# Side-chain variation at the interface of a GrpB minibinder

The starting design was a helical minibinder of 94 residues, modelled against a largely helical face of the GrpB protein from Paenibacillaceae. All structures and changes in binding described here were predicted by computation, and none was observed experimentally.

Target sequence: MSRTHIHVREHGSWSEQFNLLFRDYLRTHEIERNDYAQVKIDLAKKYRDQRIAYVEGKTEMVWHIMQKANVWSQISGWKPGISDC

Starting design: SRRERRAARAFLARVRELEREARRQAPRASEGAGSRFFGAFHAALDRSGLSSSNKRKVRRAYFRFLEENDFESYADFLRLFAPFRPRLERLLLQ

A model of the two together, with the target as the first chain:
Amino acid sequence: MSRTHIHVREHGSWSEQFNLLFRDYLRTHEIERNDYAQVKIDLAKKYRDQRIAYVEGKTEMVWHIMQKANVWSQISGWKPGISDC
Amino acid sequence: SRRERRAARAFLARVRELEREARRQAPRASEGAGSRFFGAFHAALDRSGLSSSNKRKVRRAYFRFLEENDFESYADFLRLFAPFRPRLERLLLQ
């Protein structure tokens, strides 16, 4: 059994809050979640042997998702550590 | 190109301005200050006149900065942002 994400054990860390916001946003926004999954599939097919290009494309999508998540957090009152930890 | 360098200087000036404002507000920073900084940085990049290639380089550098560091607080983030900013300058003006 292996986990591939990095976990910071201390609550309130900045890095953990960033990852939690991304996770929580996608958990509550099916359209964006499905779009992200499809983009990853498309990038994997297109850049099968071009890891850097794949990572760059994925990074661009994550960048846009985080913009939406950031706006959503302000409107919804989302707070780190109060979601289903 | 001359246009590209102008866009880079304008973007970097905005980043320096955001950093200065963040440092002035840090003693009174509330929960969510980091999210607001990200939002401002994101907007500055999106509104910049940088080429698509340079915007991709900035996004990648920013995420790498976040992944490479274990920030404990907003003040810690700002302290580590100081050496990151010259990295952006070299990336865009070199």

The binder's second and third helices surrounded target Trp63 with Phe38, Phe41, His42, Leu45, Arg59, Tyr62 and Phe63. Nearby, binder arginines paired with target Glu56 and Glu60, while the fourth helix and the loop before it met target Trp14. Each design was made from the best so far, called the reference, and compared with it. Residues belong to the binder unless marked as the target's.

## The contacts around target Trp63 and Trp14

The first design was Arg59Trp + Leu66Ser, both in the third helix. Arg59 had lain against target Trp63 and formed a salt bridge with target Glu60, and Leu66 had rested on target Phe18. Predicted affinity fell. The variant could not be placed reliably on the target, so the cause was uncertain, although losing either a charge pair or a hydrophobic contact could have contributed.

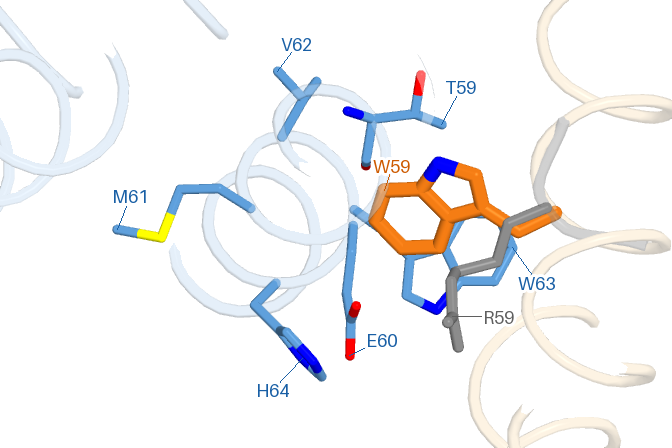
Arg59Trp laid onto the starting pose near target Glu60 and Trp63, with the old side chain gray, the new one orange and target residues blue. Here and below, any dashes link polar atoms that lie close in one sampled model; only those that persist from model to model count as bonds in the text.

In Asp46Leu + Phe77Tyr, the second-helix aspartate had only grazed target Trp63, whereas the fourth-helix phenylalanine had packed against target Trp14. The pair was expected to hurt binding. No dependable pose emerged, leaving open whether the lost charge or the added hydroxyl was responsible.

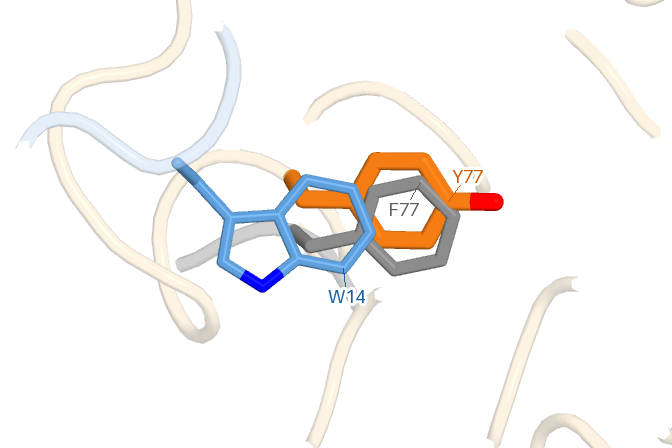
Phe77Tyr beside target Trp14.

Glu72Asp + Phe77Val shortened a loop residue at the fringe of target Gly12 and Ser13 and replaced the same ring on target Trp14. Predicted affinity was lower than for the starting design, and the binding geometry was unresolved. Valine may have covered the tryptophan less well, but its effect was not isolated.

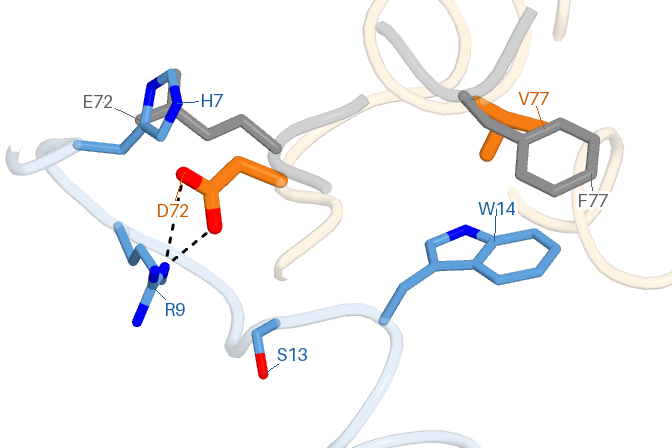
Glu72Asp and Phe77Val with target His7, Arg9, Ser13 and Trp14.

Phe41Val + Glu72Thr changed that peripheral loop position together with a second-helix ring that had touched target Trp63. Predicted affinity fell, and the starting design remained the reference. With no trustworthy model of the complex, reduced packing by the smaller valine was only a plausible explanation.

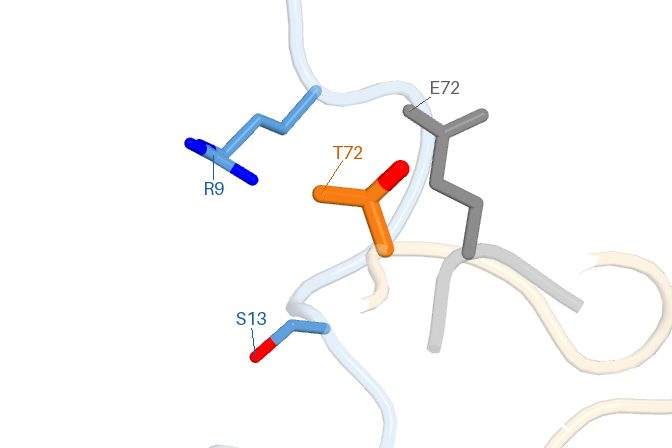
Glu72Thr near target Arg9 and Ser13.

## The patch around target Phe18 and Asn70

Gly32Asn + Ser35Ile altered a loop glycine with no stable target contact and a second-helix serine that had hydrogen-bonded to target Asn70. Predicted affinity rose sharply, and this design became the reference.

Ile35 lay against target Gln17, Phe18 and Leu21, with a backbone hydrogen bond to target Asn70, while Asn32 made no lasting contact. Phe38 lost its contact with target Asn70, and Asn69 its bond to target Ser15. Covering a mostly hydrophobic patch with isoleucine probably outweighed those losses, although an effect of Asn32 on the loop could not be excluded.

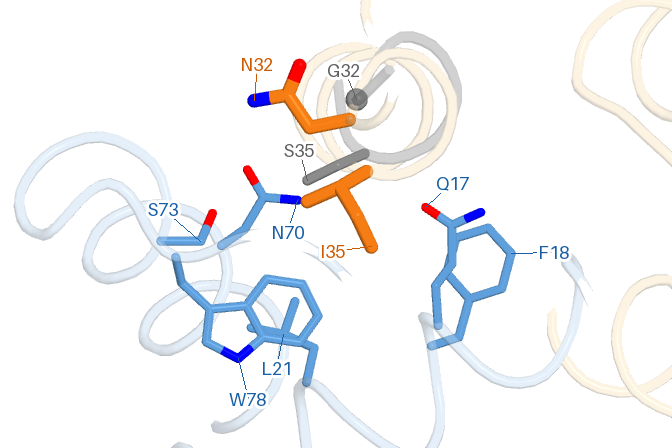
Ser35Ile and Gly32Asn, with target residues including Gln17, Phe18, Leu21 and Asn70.

## The aromatic contacts and the adjoining loop

Phe63Ile + Tyr74Ala replaced a third-helix ring spanning target Thr59, Val62 and Trp63 and a fourth-helix ring on target Trp14. The combination was predicted to be damaging. Ile63 no longer reached target Val62, and Ala74 still touched target Trp14 but offered much less surface. Thinner packing at either site seemed the likely cost, despite new contacts elsewhere, including Ala33 on target Trp14.

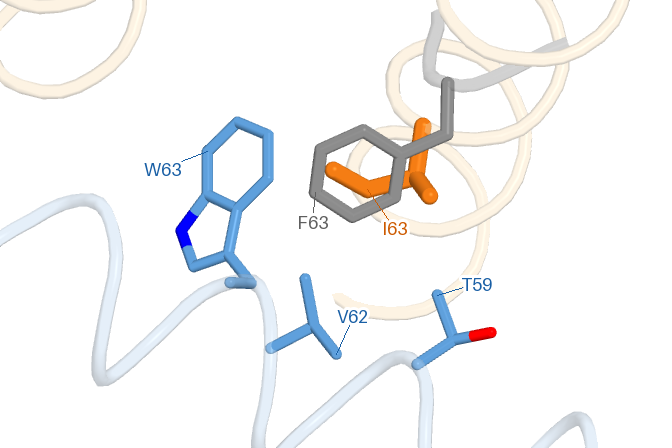
Phe63Ile with target Thr59, Val62 and Trp63.

The next design was Arg36Ala + Asn69Leu. Arg36, in the second helix, had brushed target Gln74, and Asn69, in the loop, had made a backbone hydrogen bond to target Arg9. Predicted affinity was far lower. Neither new residue held a contact, Ile35 left target Gln17, and the bonds from Asp70 to target Ser13 and from Phe71 to target Ser15 disappeared. Leucine may have disturbed a loop shape that asparagine supported, though the arginine swap could also have mattered.

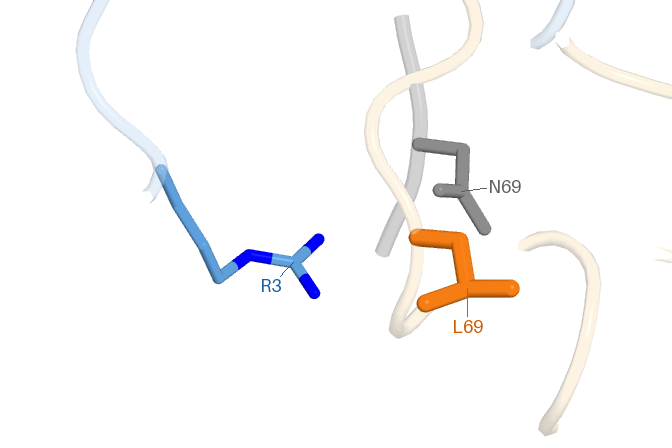
Asn69Leu shown with target Arg3.

Arg60His + Phe71Asn exchanged a third-helix arginine paired with target Glu56 and a loop phenylalanine that had packed on target Trp14, its backbone bonded to target Ser15. Predicted affinity fell. The binder shifted, leaving His60 against target Glu56 without a salt bridge and Asn71 only skimming target Val8, Arg9 and Glu10. Phe38 and Leu66 moved onto target Trp14, suggesting that the lost ring had helped to set the binder's position.

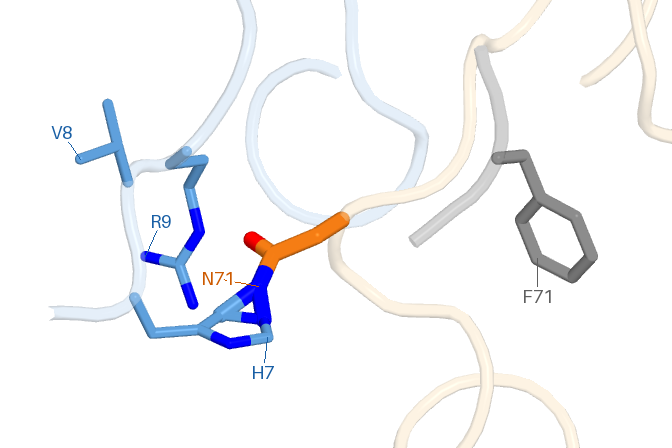
Phe71Asn near target His7, Val8 and Arg9, with the earlier binder laid onto the new pose.

In Phe38Met + Phe77Met, the first ring had contacted target Trp63 and Met66, and the second target Trp14. These swaps were expected to hurt binding severely. Met38 touched target Phe18 and Met66 but left target Trp63, and Met77 had no steady partner. Hydrogen bonds from His42 and Phe71 were also lost. Flexible methionines apparently substituted poorly for flat rings against one or both tryptophans.

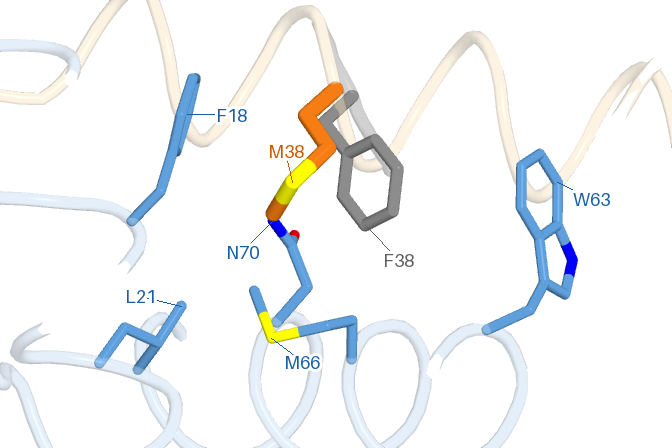
Phe38Met among target Phe18, Leu21, Trp63, Met66 and Asn70.

## The acidic edge and other flanking contacts

Arg60Tyr changed only the arginine that had formed a salt bridge with target Glu56. It was predicted to be tolerated, with affinity about unchanged, and the reference was kept. Tyr60 made just glancing contact with target Val55 and Thr59. This salt bridge therefore appeared dispensable, which pointed to Phe71Asn as the likelier liability in Arg60His + Phe71Asn.

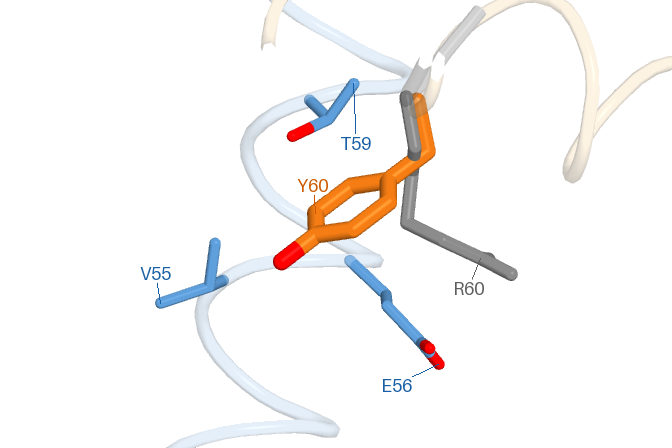
Arg60Tyr beside target Val55, Glu56 and Thr59.

Ile35Leu + Arg60Ile varied the same arginine along with the isoleucine on target Gln17, Phe18 and Leu21. Predicted affinity stayed roughly level, and neither swap was carried forward. Leu35 exchanged target Gln17 for target Trp78 and kept the backbone bond to target Asn70, while Ile60 lay on target Glu56 and Thr59. The patch at position 35 seemed to accept either branched hydrophobic side chain.

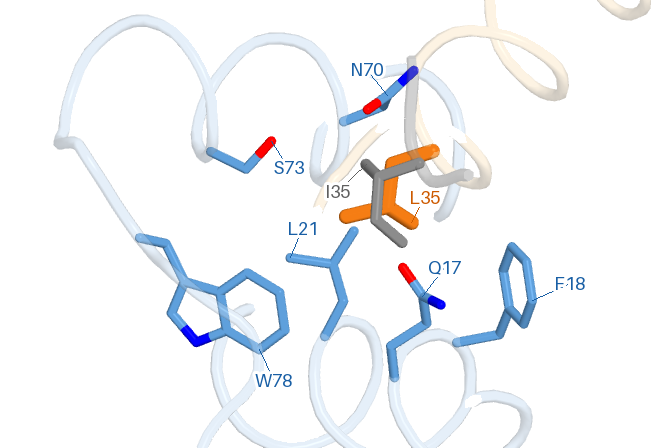
Ile35Leu with target Gln17, Phe18, Leu21, Asn70 and Trp78.

Arg56Ala + Asp70Pro removed charges from the third helix and the following loop. Arg56 had paired with target Glu56 and touched target Glu60; Asp70 had rested on target Arg9 and hydrogen-bonded to target Ser13. This design had lower predicted affinity. Neither replacement engaged the target consistently. Weaker attraction to the acidic edge, or proline's restriction of the loop backbone, could have accounted for the result.

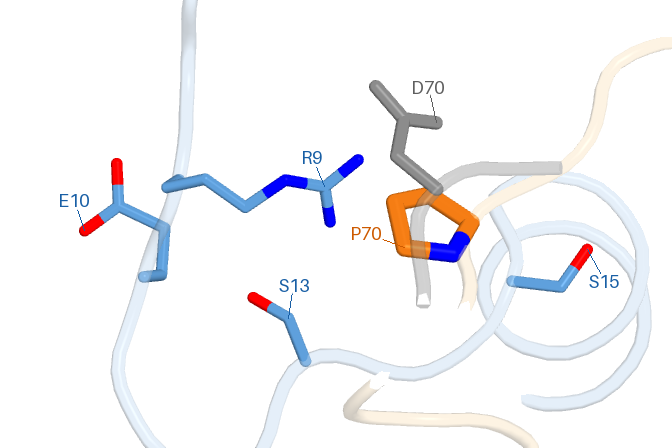
Asp70Pro near target Arg9, Glu10, Ser13 and Ser15.

## The helical face around target Trp63 and Gln67

Leu45Glu placed a charge where a second-helix leucine had touched target Trp63. Predicted affinity was higher, making this the new reference. Glu45 still lay against the tryptophan, and Asp70 lost its bond to target Ser13, so the contacts did not explain the gain.

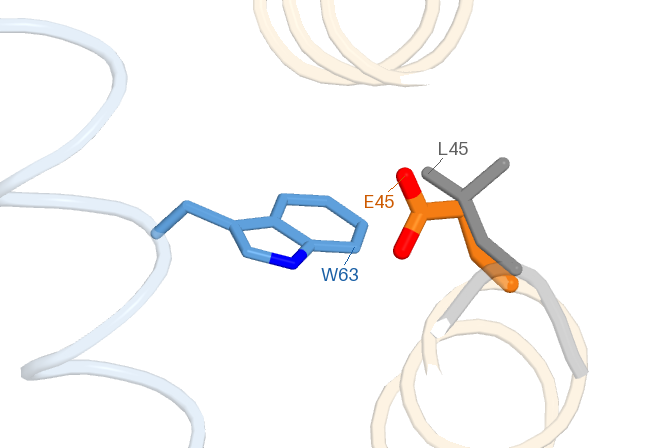
Leu45Glu beside target Trp63.

His42Ala + Glu72Gln followed. His42, in the second helix, had hydrogen-bonded to target Trp63 and packed against it and target Gln67, while Glu72 had scarcely reached target Trp14. The pair was predicted to be advantageous and was adopted as the reference.

Ala42 kept both packing partners without the hydrogen bonds, and Gln72 stayed peripheral. Ile35 gained packing on target Asn70, Phe38 on target Gln67 and Arg60 on target Thr59, although Glu45 left target Trp63. The small alanine may have let the helices settle closer, but its contribution was not separated from that of neutralizing position 72.

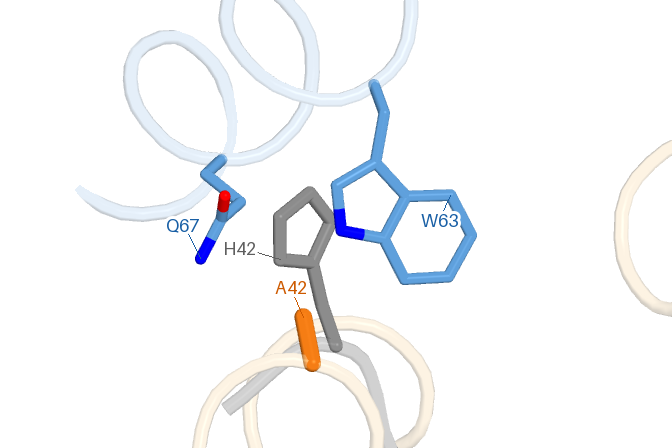
His42Ala with target Trp63 and Gln67.

Phe63Asn put a small amide in place of the ring covering target Thr59, Val62 and Trp63. Predicted affinity fell. Asn63 retained only the tryptophan contact, and packing was also lost between Ile35 and target Asn70 and between Arg59 and target Glu60. In agreement with the earlier isoleucine variant, this single swap suggested that the site needed a broad nonpolar side chain.

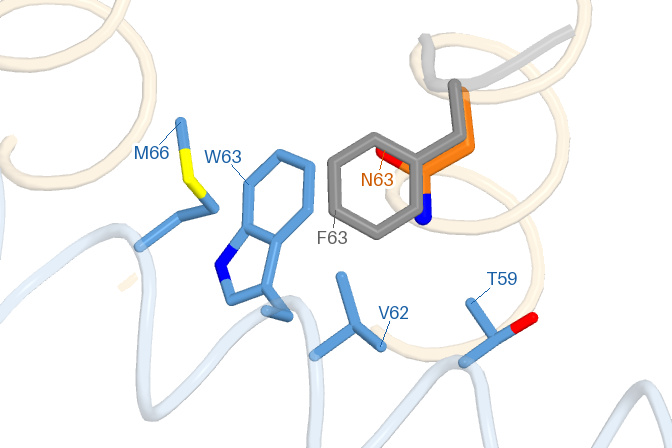
Phe63Asn among target Thr59, Val62, Trp63 and Met66.

Arg59Lys + Gln72Met replaced the arginine that had paired with target Glu60 and lain on target Trp63, along with the glutamine at the margin of target Trp14. Together they were expected to hurt binding. Lys59 preserved the arginine's interactions, and Met72 remained marginal. Elsewhere, Asp46 lost a hydrogen bond to target Gln67, and Glu31 traded packing on target Pro80 for a salt bridge with target Lys79. These mixed changes offered no clear cause.

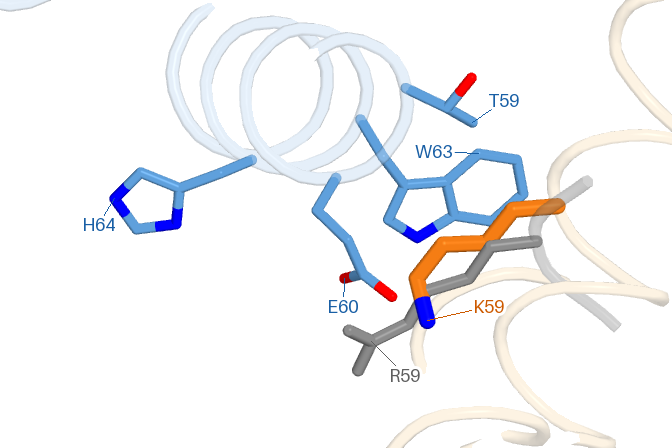
Arg59Lys with target Thr59, Glu60, Trp63 and His64.

Phe63Glu + Phe71Glu substituted acids for the ring on target Thr59, Val62 and Trp63 and the ring on target Trp14. Predicted affinity fell steeply. In a displaced pose, Glu63 touched and hydrogen-bonded to target Thr59 and Glu71 bonded to target His7, but neither met its tryptophan. The new polar bonds probably could not repay the lost hydrophobic burial, and Glu63 may also have been repelled by the target's nearby glutamates.

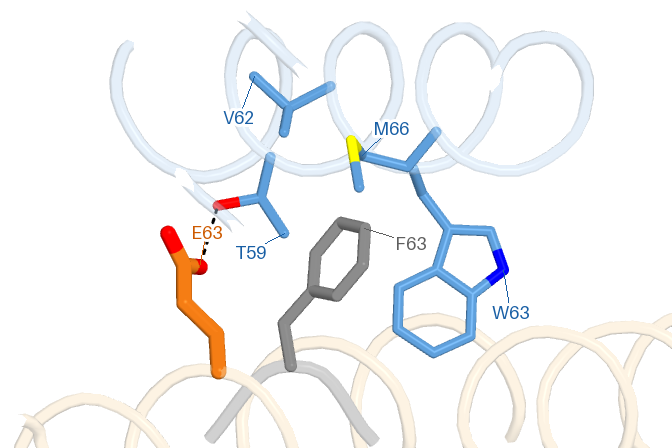
Phe63Glu with target Thr59, Val62, Trp63 and Met66.

## The interface as a whole

The best design carried Gly32Asn + Ser35Ile + His42Ala + Leu45Glu + Glu72Gln. Its predicted affinity was far higher than that of the starting design, and its interface was modelled with confidence.

Final design: SRRERRAARAFLARVRELEREARRQAPRASENAGIRFFGAFAAAEDRSGLSSSNKRKVRRAYFRFLEENDFQSYADFLRLFAPFRPRLERLLLQ

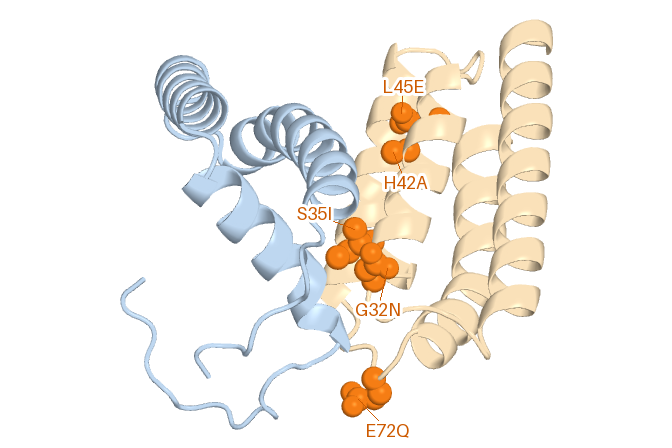
The final complex, with the target pale blue, the binder pale orange and side chains that differ from the start as orange spheres.

The predictions favored aromatic cover for both target tryptophans: Phe38, Phe41, Tyr62 and Phe63 around target Trp63, and Phe71, Tyr74 and Phe77 around target Trp14. The evidence was most direct for Phe63, since the others were changed only in pairs or, for Tyr62, not at all. They also favored isoleucine or leucine at position 35, against target Phe18 and Leu21, as well as glutamate at 45 and a small alanine at 42, the latter tested alongside Gln72.

At the target's acidic edge, the preferred designs retained Arg56 and Arg59, whereas Arg60 could be replaced. The changes to avoid, on these predictions, were smaller, flexible or polar substitutes for the interface rings and, more tentatively, the loss of Leu66 or swaps that could reshape the loop at Asn69 and Asp70. Keeping the target's nonpolar surfaces covered generally appeared to matter more than preserving every hydrogen bond or salt bridge.